Student: How does a nanobody grip a helical surface where greasy side chains sit beside an exposed aspartate?

Tutor: It has to cover the greasy parts without stranding the charge away from water or a hydrogen-bond partner. Our target, a KTSC domain protein from Leptospira, poses that problem. Every structure and outcome here is computed, and none is measured.

Student: The target sequence is: MLIKTEFSAVDRTLERHFVTSPLIKAIGYDTETRTLEIEFHTDEILTYREISFDVYVTFMAAPSKAEFWQLYIK

The starting nanobody, numbered straight along its chain, is: QVQLQESGGGLVQAGGSLRLSCAASAANFSSYPYGWYRQAPGKERAAAAAALNYGVGIAADSVKGRFTISRDNAKNTVYLQMNSLKPEDTAVYYCAAFNFRNPGFPYWGQGTQVTVSS

Predicted starting complex, target first:
């Protein structure tokens, strides 16, 4: 099931995209605020600030998103 | 370890298109994600787009729908196709290679100037 990012004229939420990982359900990133959101399969959402775009792109490219998160983001 | 050379910048009228190229000297070109950044006068360098090593592109919100990133692994080259250009797209555009061993510290090119006139 896709996570729907609700968007309205009065609200703005960070759009998250599903990924393939046993731990992580979806990842979202805002290039202007440099804010990363990670949604886990437990439905917990963690927010990380001051995440550079290259870290986000490298995260999305990582073979194991769980391992990358543990080593470089958490 | 990675050397990057941008080309294809220049002067273009608003509404026009331009394609930037980034030639990469890297032993494992196909293994790296690459991106394009831009720095407008008086502003910090900002992300524009990225190409993942498995062929998926990511665009920053400010250029979504207008800019397309692609890569040609046979030529060790990354491209940025810029369409529907606006004067606010005027900037120095930088190619970057993203470093798995040291996230947060990309390899940078020298930059190419893009100027969009009204």
């Amino acid at each position: 099931m896709l996570i729907k990012t609700e968007f309205s004229a009065v609200d703005r939420t960070l759009e998250r995209h599903f990924v393939t990982s046993p731990l992580i359900k979806a990842i979202g990133y805002d290039t202007e605020t440099r804010t990363l959101e990670i949604e886990f399969h437990t439905d917990e959402i963690l927010t990380y600030r001051e995440i550079s775009f290259d870290v986000y792109v490298t995260f999305m490219a990582a073979p194991s998103k769980a391992e990358f998160w543990q080593l470089y983001i958490k | 370890q990675v050397q990057l050379q941008e080309s294809g910048g220049g002067l273009v009228q608003a509404g026009g298109s331009l394609r930037l190229s980034c030639a990469a000297s890297a032993a494992n070109f196909s293994s790296y994600p690459y991106g394009w950044y831009r720095q407008a006068p008086g502003k910090e360098r900002a992300a524009a787009a990225a190409a993942l090593n498995y062929g998926v592109g990511i665009a920053a919100d400010s250029v979504k729908g207008r800019f397309t990133i692609s890569r040609d692994n046979a030529k060790n080259t990354v491209y940025l196709q810029m369409n529907s250009l606006k004067p606010e797209d005027t900037a120095v555009y930088y190619c970057a290679a993203f470093n798995f061993r040291n996230p947060g510290f990309p390899y940078w090119g020298q930059g190419t100037q893009v100027t969009v006139s009204s």

In the binder's CDR3 loop, Pro103 rests on the target's Phe68 and Tyr72. Is the P103F mutant predicted to be a poorer binder?

Tutor: Yes, poorer, and it has no reliable pose. Proline's compact ring may fit against those aromatics while holding the loop in shape, which phenylalanine cannot do.

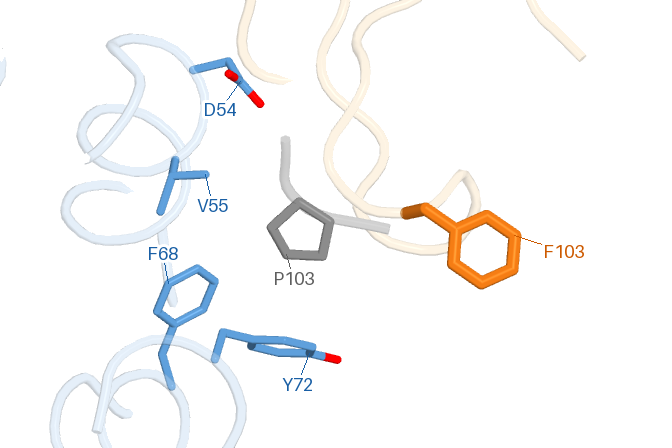
P103F laid onto the earlier pose near target Phe68 and Tyr72, with the old side chain gray, the new orange and target residues blue. The close-ups each come from a single predicted structure, whose polar contacts are dashed; only those that persist from model to model count as bonds in the text.

Student: Take P103M, F105L and P106V together. Besides that same proline, they replace Phe105, which grazes target Asp54, and Pro106, which lies against it. Is predicted binding diminished?

Tutor: Yes, diminished, again with an uncertain pose. Losing two prolines could loosen CDR3, but no single swap can be blamed.

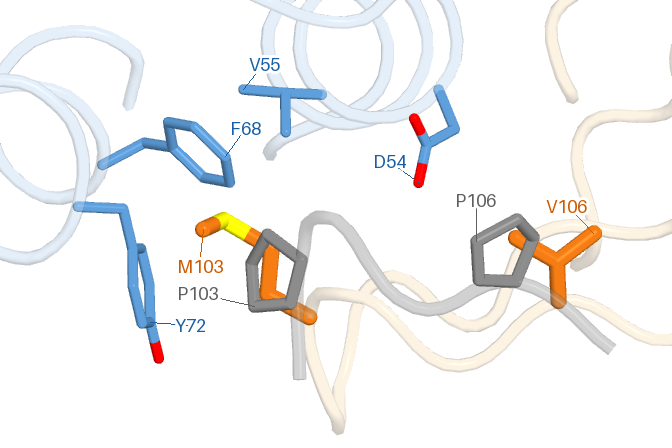
P103M and P106V near target Asp54, Phe68 and Tyr72.

Student: Ala50, in the binder's CDR2, touches target Phe53 and Val57. Should I prioritize A50T?

Tutor: No, predicted binding falls sharply, and no dependable pose emerges. Threonine probably crowds a tight, greasy spot with its branch and hydroxyl.

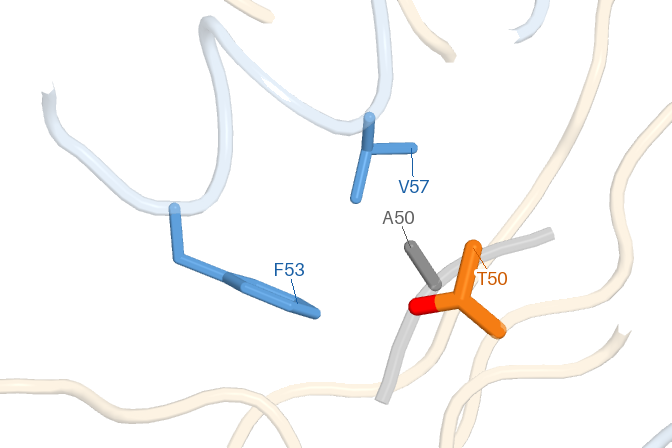
A50T beside target Phe53 and Val57.

Student: Binder Tyr54 hydrogen-bonds to the target's Met60 backbone, Phe100 covers target Thr58, Ala61 and Ala62, and Pro106 meets target Asp54. What do Y54I, F100Y and P106D do?

Tutor: Together they weaken predicted binding and leave the pose unresolved. Placing an aspartate beside the target's Asp54 could cause repulsion, though the other swaps may contribute.

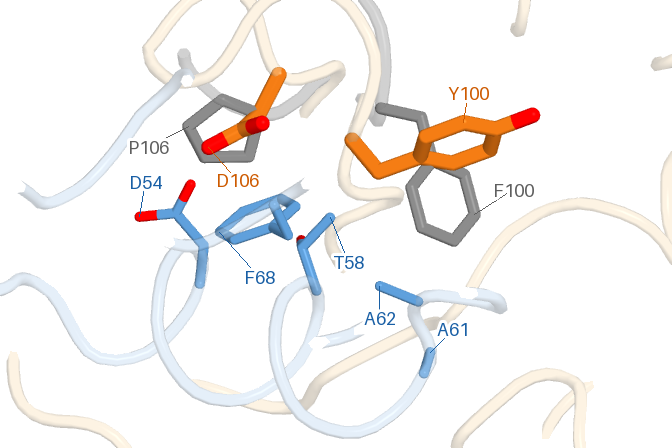
F100Y and P106D laid onto the earlier pose near target Asp54, Thr58, Ala61 and Ala62.

Student: Does P106L alone, at that contact with target Asp54, make a weaker binder?

Tutor: No, a stronger one in the prediction, and it becomes the working design. Leucine still lies against Asp54 and may cover its carbon portion better. Elsewhere, binder Tyr54 settles against target Met60, while binder Leu52 leaves target Ala61.

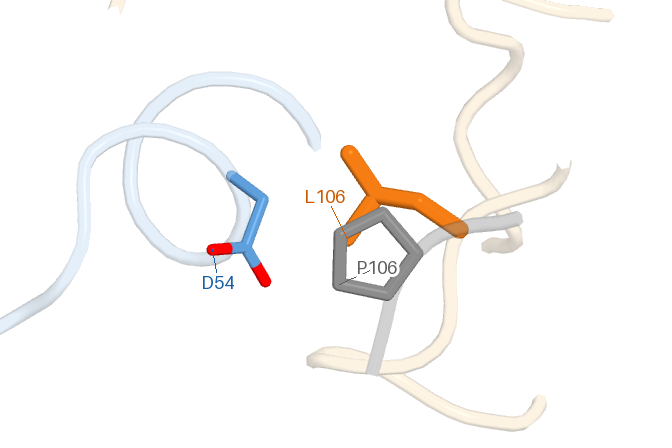
P106L beside target Asp54.

Student: Asn102 in CDR3 has no lasting contact with the target. Is N102P a poorer binder than the working design?

Tutor: No, it is predicted to be about equivalent, and is not kept. Proline makes no lasting contact either, and binder Tyr54 loses its packing against target Met60 at no evident cost.

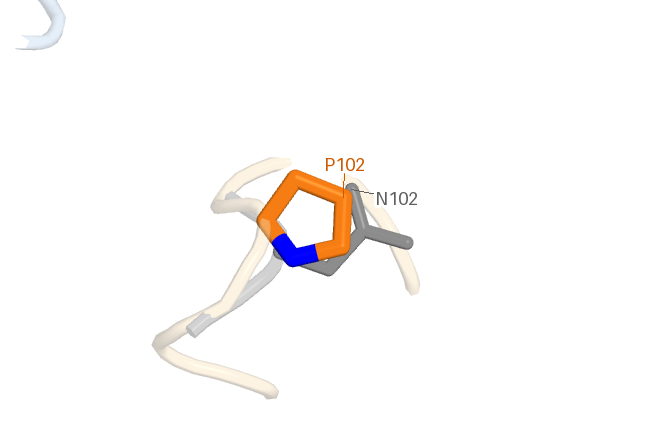
N102P, with no target residue close enough to draw.

Student: Now combine N102P with V56R and F100M. Binder Val56, in CDR2, makes no steady contact, and Phe100 sits on target Ala61 and Ala62. Is binding diminished?

Tutor: No, predicted binding is enhanced, and all three swaps join the working design. Arg56 packs and hydrogen-bonds with target His17, and Met100 lies on target Thr58 and Ala61, although binder Gly104 loses its backbone hydrogen bond to target Asp54. Since N102P alone changed little, the new reach of arginine or the flexibility of methionine may matter more.

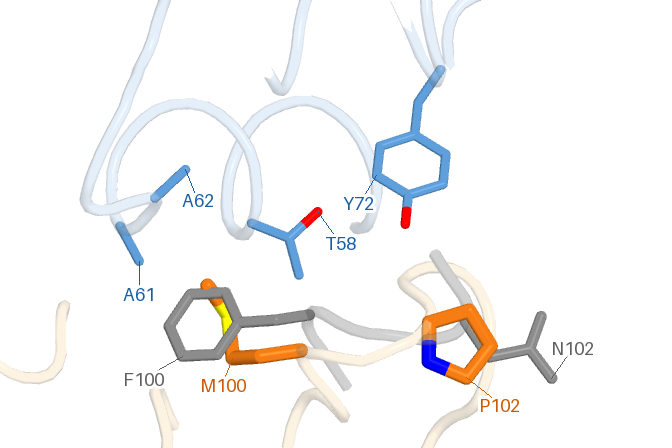
F100M and N102P near target Thr58, Ala61, Ala62 and Tyr72.

Student: Should I prioritize A50F with R56S and P102Y? Ala50 touches target Phe53 and Val57, Arg56 holds target His17, and Pro102 has no steady partner.

Tutor: No, predicted binding drops steeply, with no trustworthy pose. The swaps are confounded, but the result fits the idea from A50T that position 50 has little spare room.

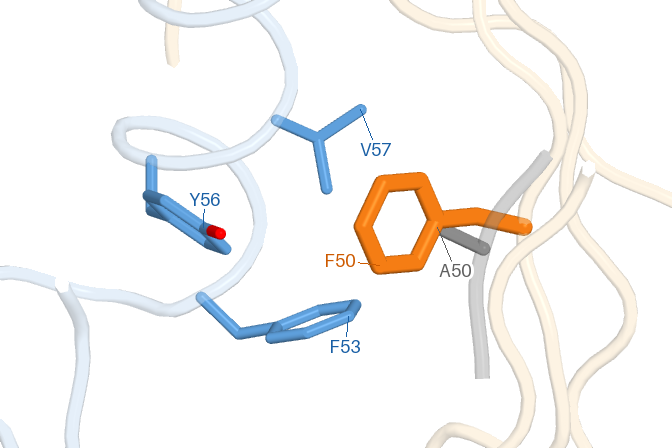
A50F against target Phe53, Tyr56 and Val57.

Student: What do P33F, L52V and L106F do? Pro33 in CDR1 touches target Val57, Leu52 in CDR2 touches target Val57 and Met60, and Leu106 meets target Asp54.

Tutor: They greatly weaken predicted binding, and the pose becomes uncertain. Adding two bulky rings while shortening a leucine may spoil the fit along the helix, even though all are hydrophobic.

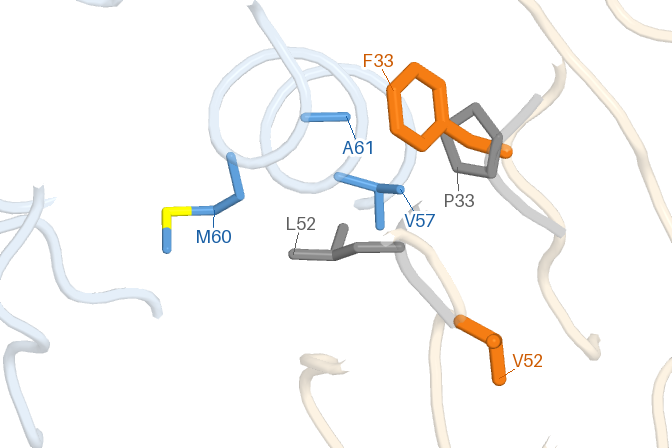
L52V and P33F laid onto the earlier pose near target Val57, Met60 and Ala61.

Student: Arg56 holds target His17, Pro103 touches target Thr58, Phe68 and Tyr72, and Gly104 brushes target Asp54. Do R56P, P103D and G104R make a weaker binder?

Tutor: Yes, far weaker by prediction. None of the new residues keeps a steady contact. Putting a charge where proline met aromatic rings is a plausible cause, but it is not isolated.

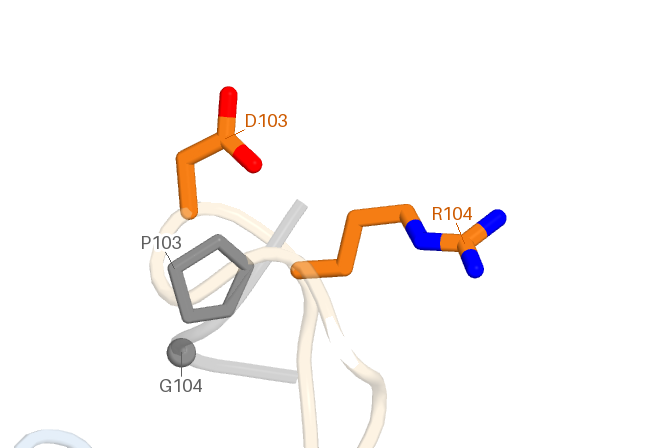
P103D and G104R, with the old binder laid onto the new pose and no target residue close enough to draw.

Student: Consider Y34M, Y54N and R101Y. Binder Tyr34, in CDR1, has no steady contact, Tyr54 only skims target Ala61, and Arg101, in CDR3, skims target Pro63. Is this mutant a poorer binder?

Tutor: No, it is predicted to be better, and becomes the working design. Met34 and Asn54 make no steady contact, but Tyr101 packs against target Tyr72. Met100 reaches target Ala62 and Gly104 regains its hydrogen bond to target Asp54, while Arg56 lets go of target His17. CDR3 may be better seated, though the credit belongs to the set.

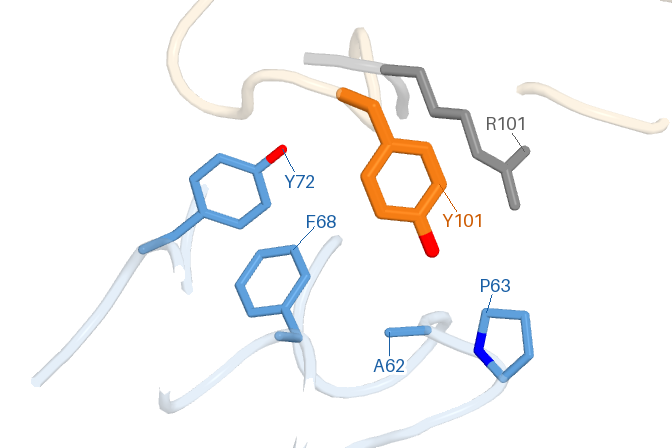
R101Y near target Ala62, Pro63, Phe68 and Tyr72.

Student: With Tyr101 on target Tyr72, and Gly104 and Leu106 on target Asp54, is binding diminished by Y101H, G104R and L106Y?

Tutor: Yes, predicted binding is diminished. His101 hardly reaches Tyr72. Arg104 keeps the backbone bond and adds contact with target Val55, and Tyr106 stays on Asp54, but binder Phe98 loses target Phe53. The bulkier residues may shift the loop.

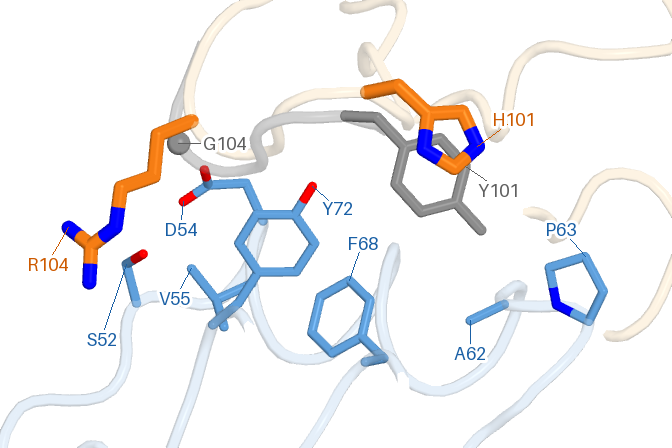
G104R and Y101H near target Asp54, Val55 and Tyr72.

Student: Should I prioritize L106H alone, replacing the leucine against target Asp54?

Tutor: No, predicted binding falls. Histidine still touches Asp54, and binder Phe98 loses target Thr58, though contacts are gained elsewhere. They don't clearly explain the result; leucine's shape may simply fit better than a polar ring.

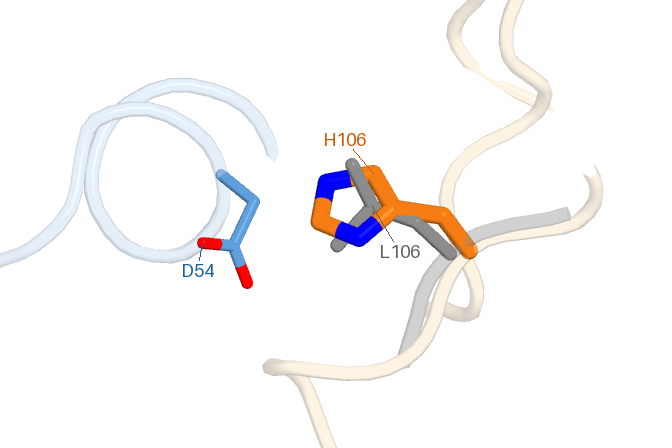
L106H beside target Asp54.

Student: Binder Arg56 now only brushes target His17. What does R56Q do?

Tutor: Nothing notable; predicted binding holds steady, and arginine stays. Glutamine makes no lasting contact, so His17 seems to contribute little at this stage.

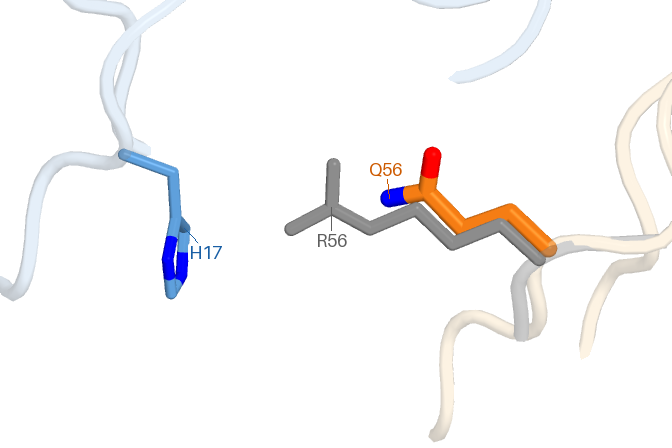
R56Q near target His17.

Student: Does Y101K, replacing the ring that rests on target Tyr72, make a weaker binder?

Tutor: No, predicted binding is about unchanged, and tyrosine stays. Lysine has no steady contact, and Met100 loses target Ala62, while Pro103 gains target Thr58. The tyrosine pairing therefore looks dispensable, which cautions against crediting it for the earlier gain.

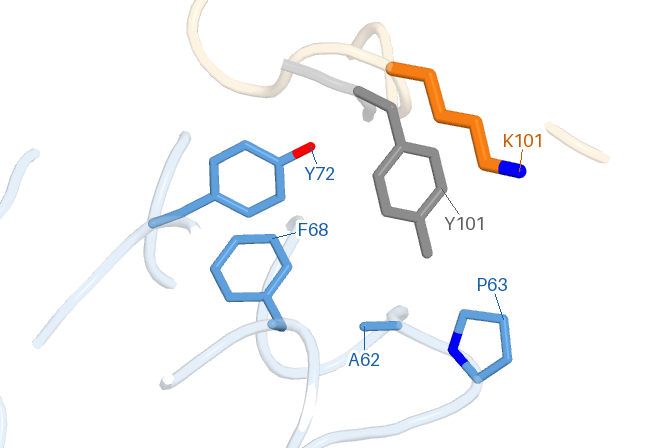
Y101K near target Ala62, Pro63, Phe68 and Tyr72.

Student: Phe98 in CDR3 spans target Phe53, Asp54, Val57 and Thr58. Is F98M a poorer binder?

Tutor: No, it is predicted to be better, and it is kept. Methionine retains Phe53, Asp54 and Val57 but gives up Thr58. A flexible chain may follow the helix more comfortably than a rigid ring. Binder Asp61 also no longer sits close to the like-charged target Glu32.

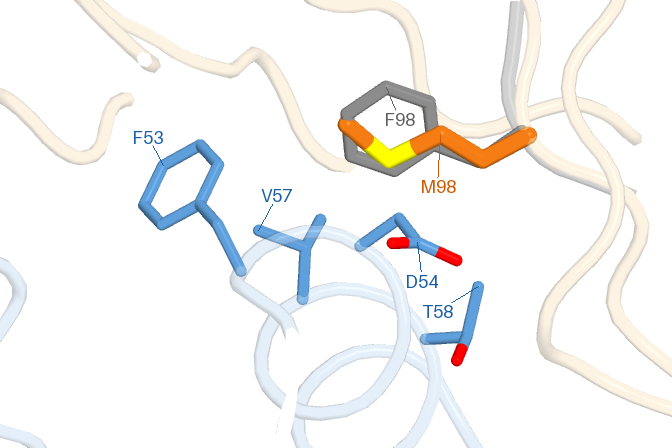
F98M against target Phe53, Asp54, Val57 and Thr58.

Student: Which design comes out best overall?

Tutor: That one, carrying Y34M, Y54N, V56R, F98M, F100M, R101Y, N102P and P106L. It has a confident modelled interface and is predicted to bind far better than the start.

Its sequence is: QVQLQESGGGLVQAGGSLRLSCAASAANFSSYPMGWYRQAPGKERAAAAAALNNGRGIAADSVKGRFTISRDNAKNTVYLQMNSLKPEDTAVYYCAAMNMYPPGFLYWGQGTQVTVSS

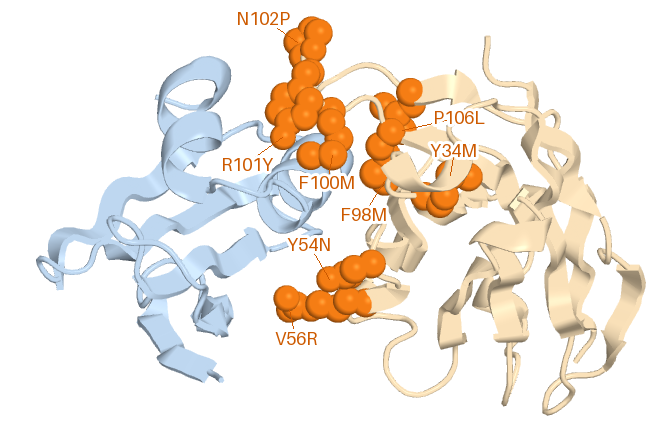
The final complex, with the target pale blue, the binder pale orange and side chains that differ from the start as orange spheres.

Student: So what does this target want from a binder?

Tutor: The predictions favor closely fitted, mostly nonpolar side chains along the target helix from Phe53 to Ala61. Binder Ala47, Ala50, Leu52 and Ile58 cover that face, and position 50 seems to need something as small as alanine. Flexible methionine is favored at 98, and suits 100 too, though that swap was never tested alone.

At the target's Asp54, the predictions favor a backbone hydrogen bond from binder Gly104 and leucine at 106, ahead of proline or histidine. At the target's Phe68 and Tyr72, they favor keeping binder Pro103. Binder positions 56, 101 and 102 appear more forgiving.

They argue against enlarging Ala50 or replacing Pro103 and, less certainly because those swaps came in groups, against an acid or a large aromatic ring at 106.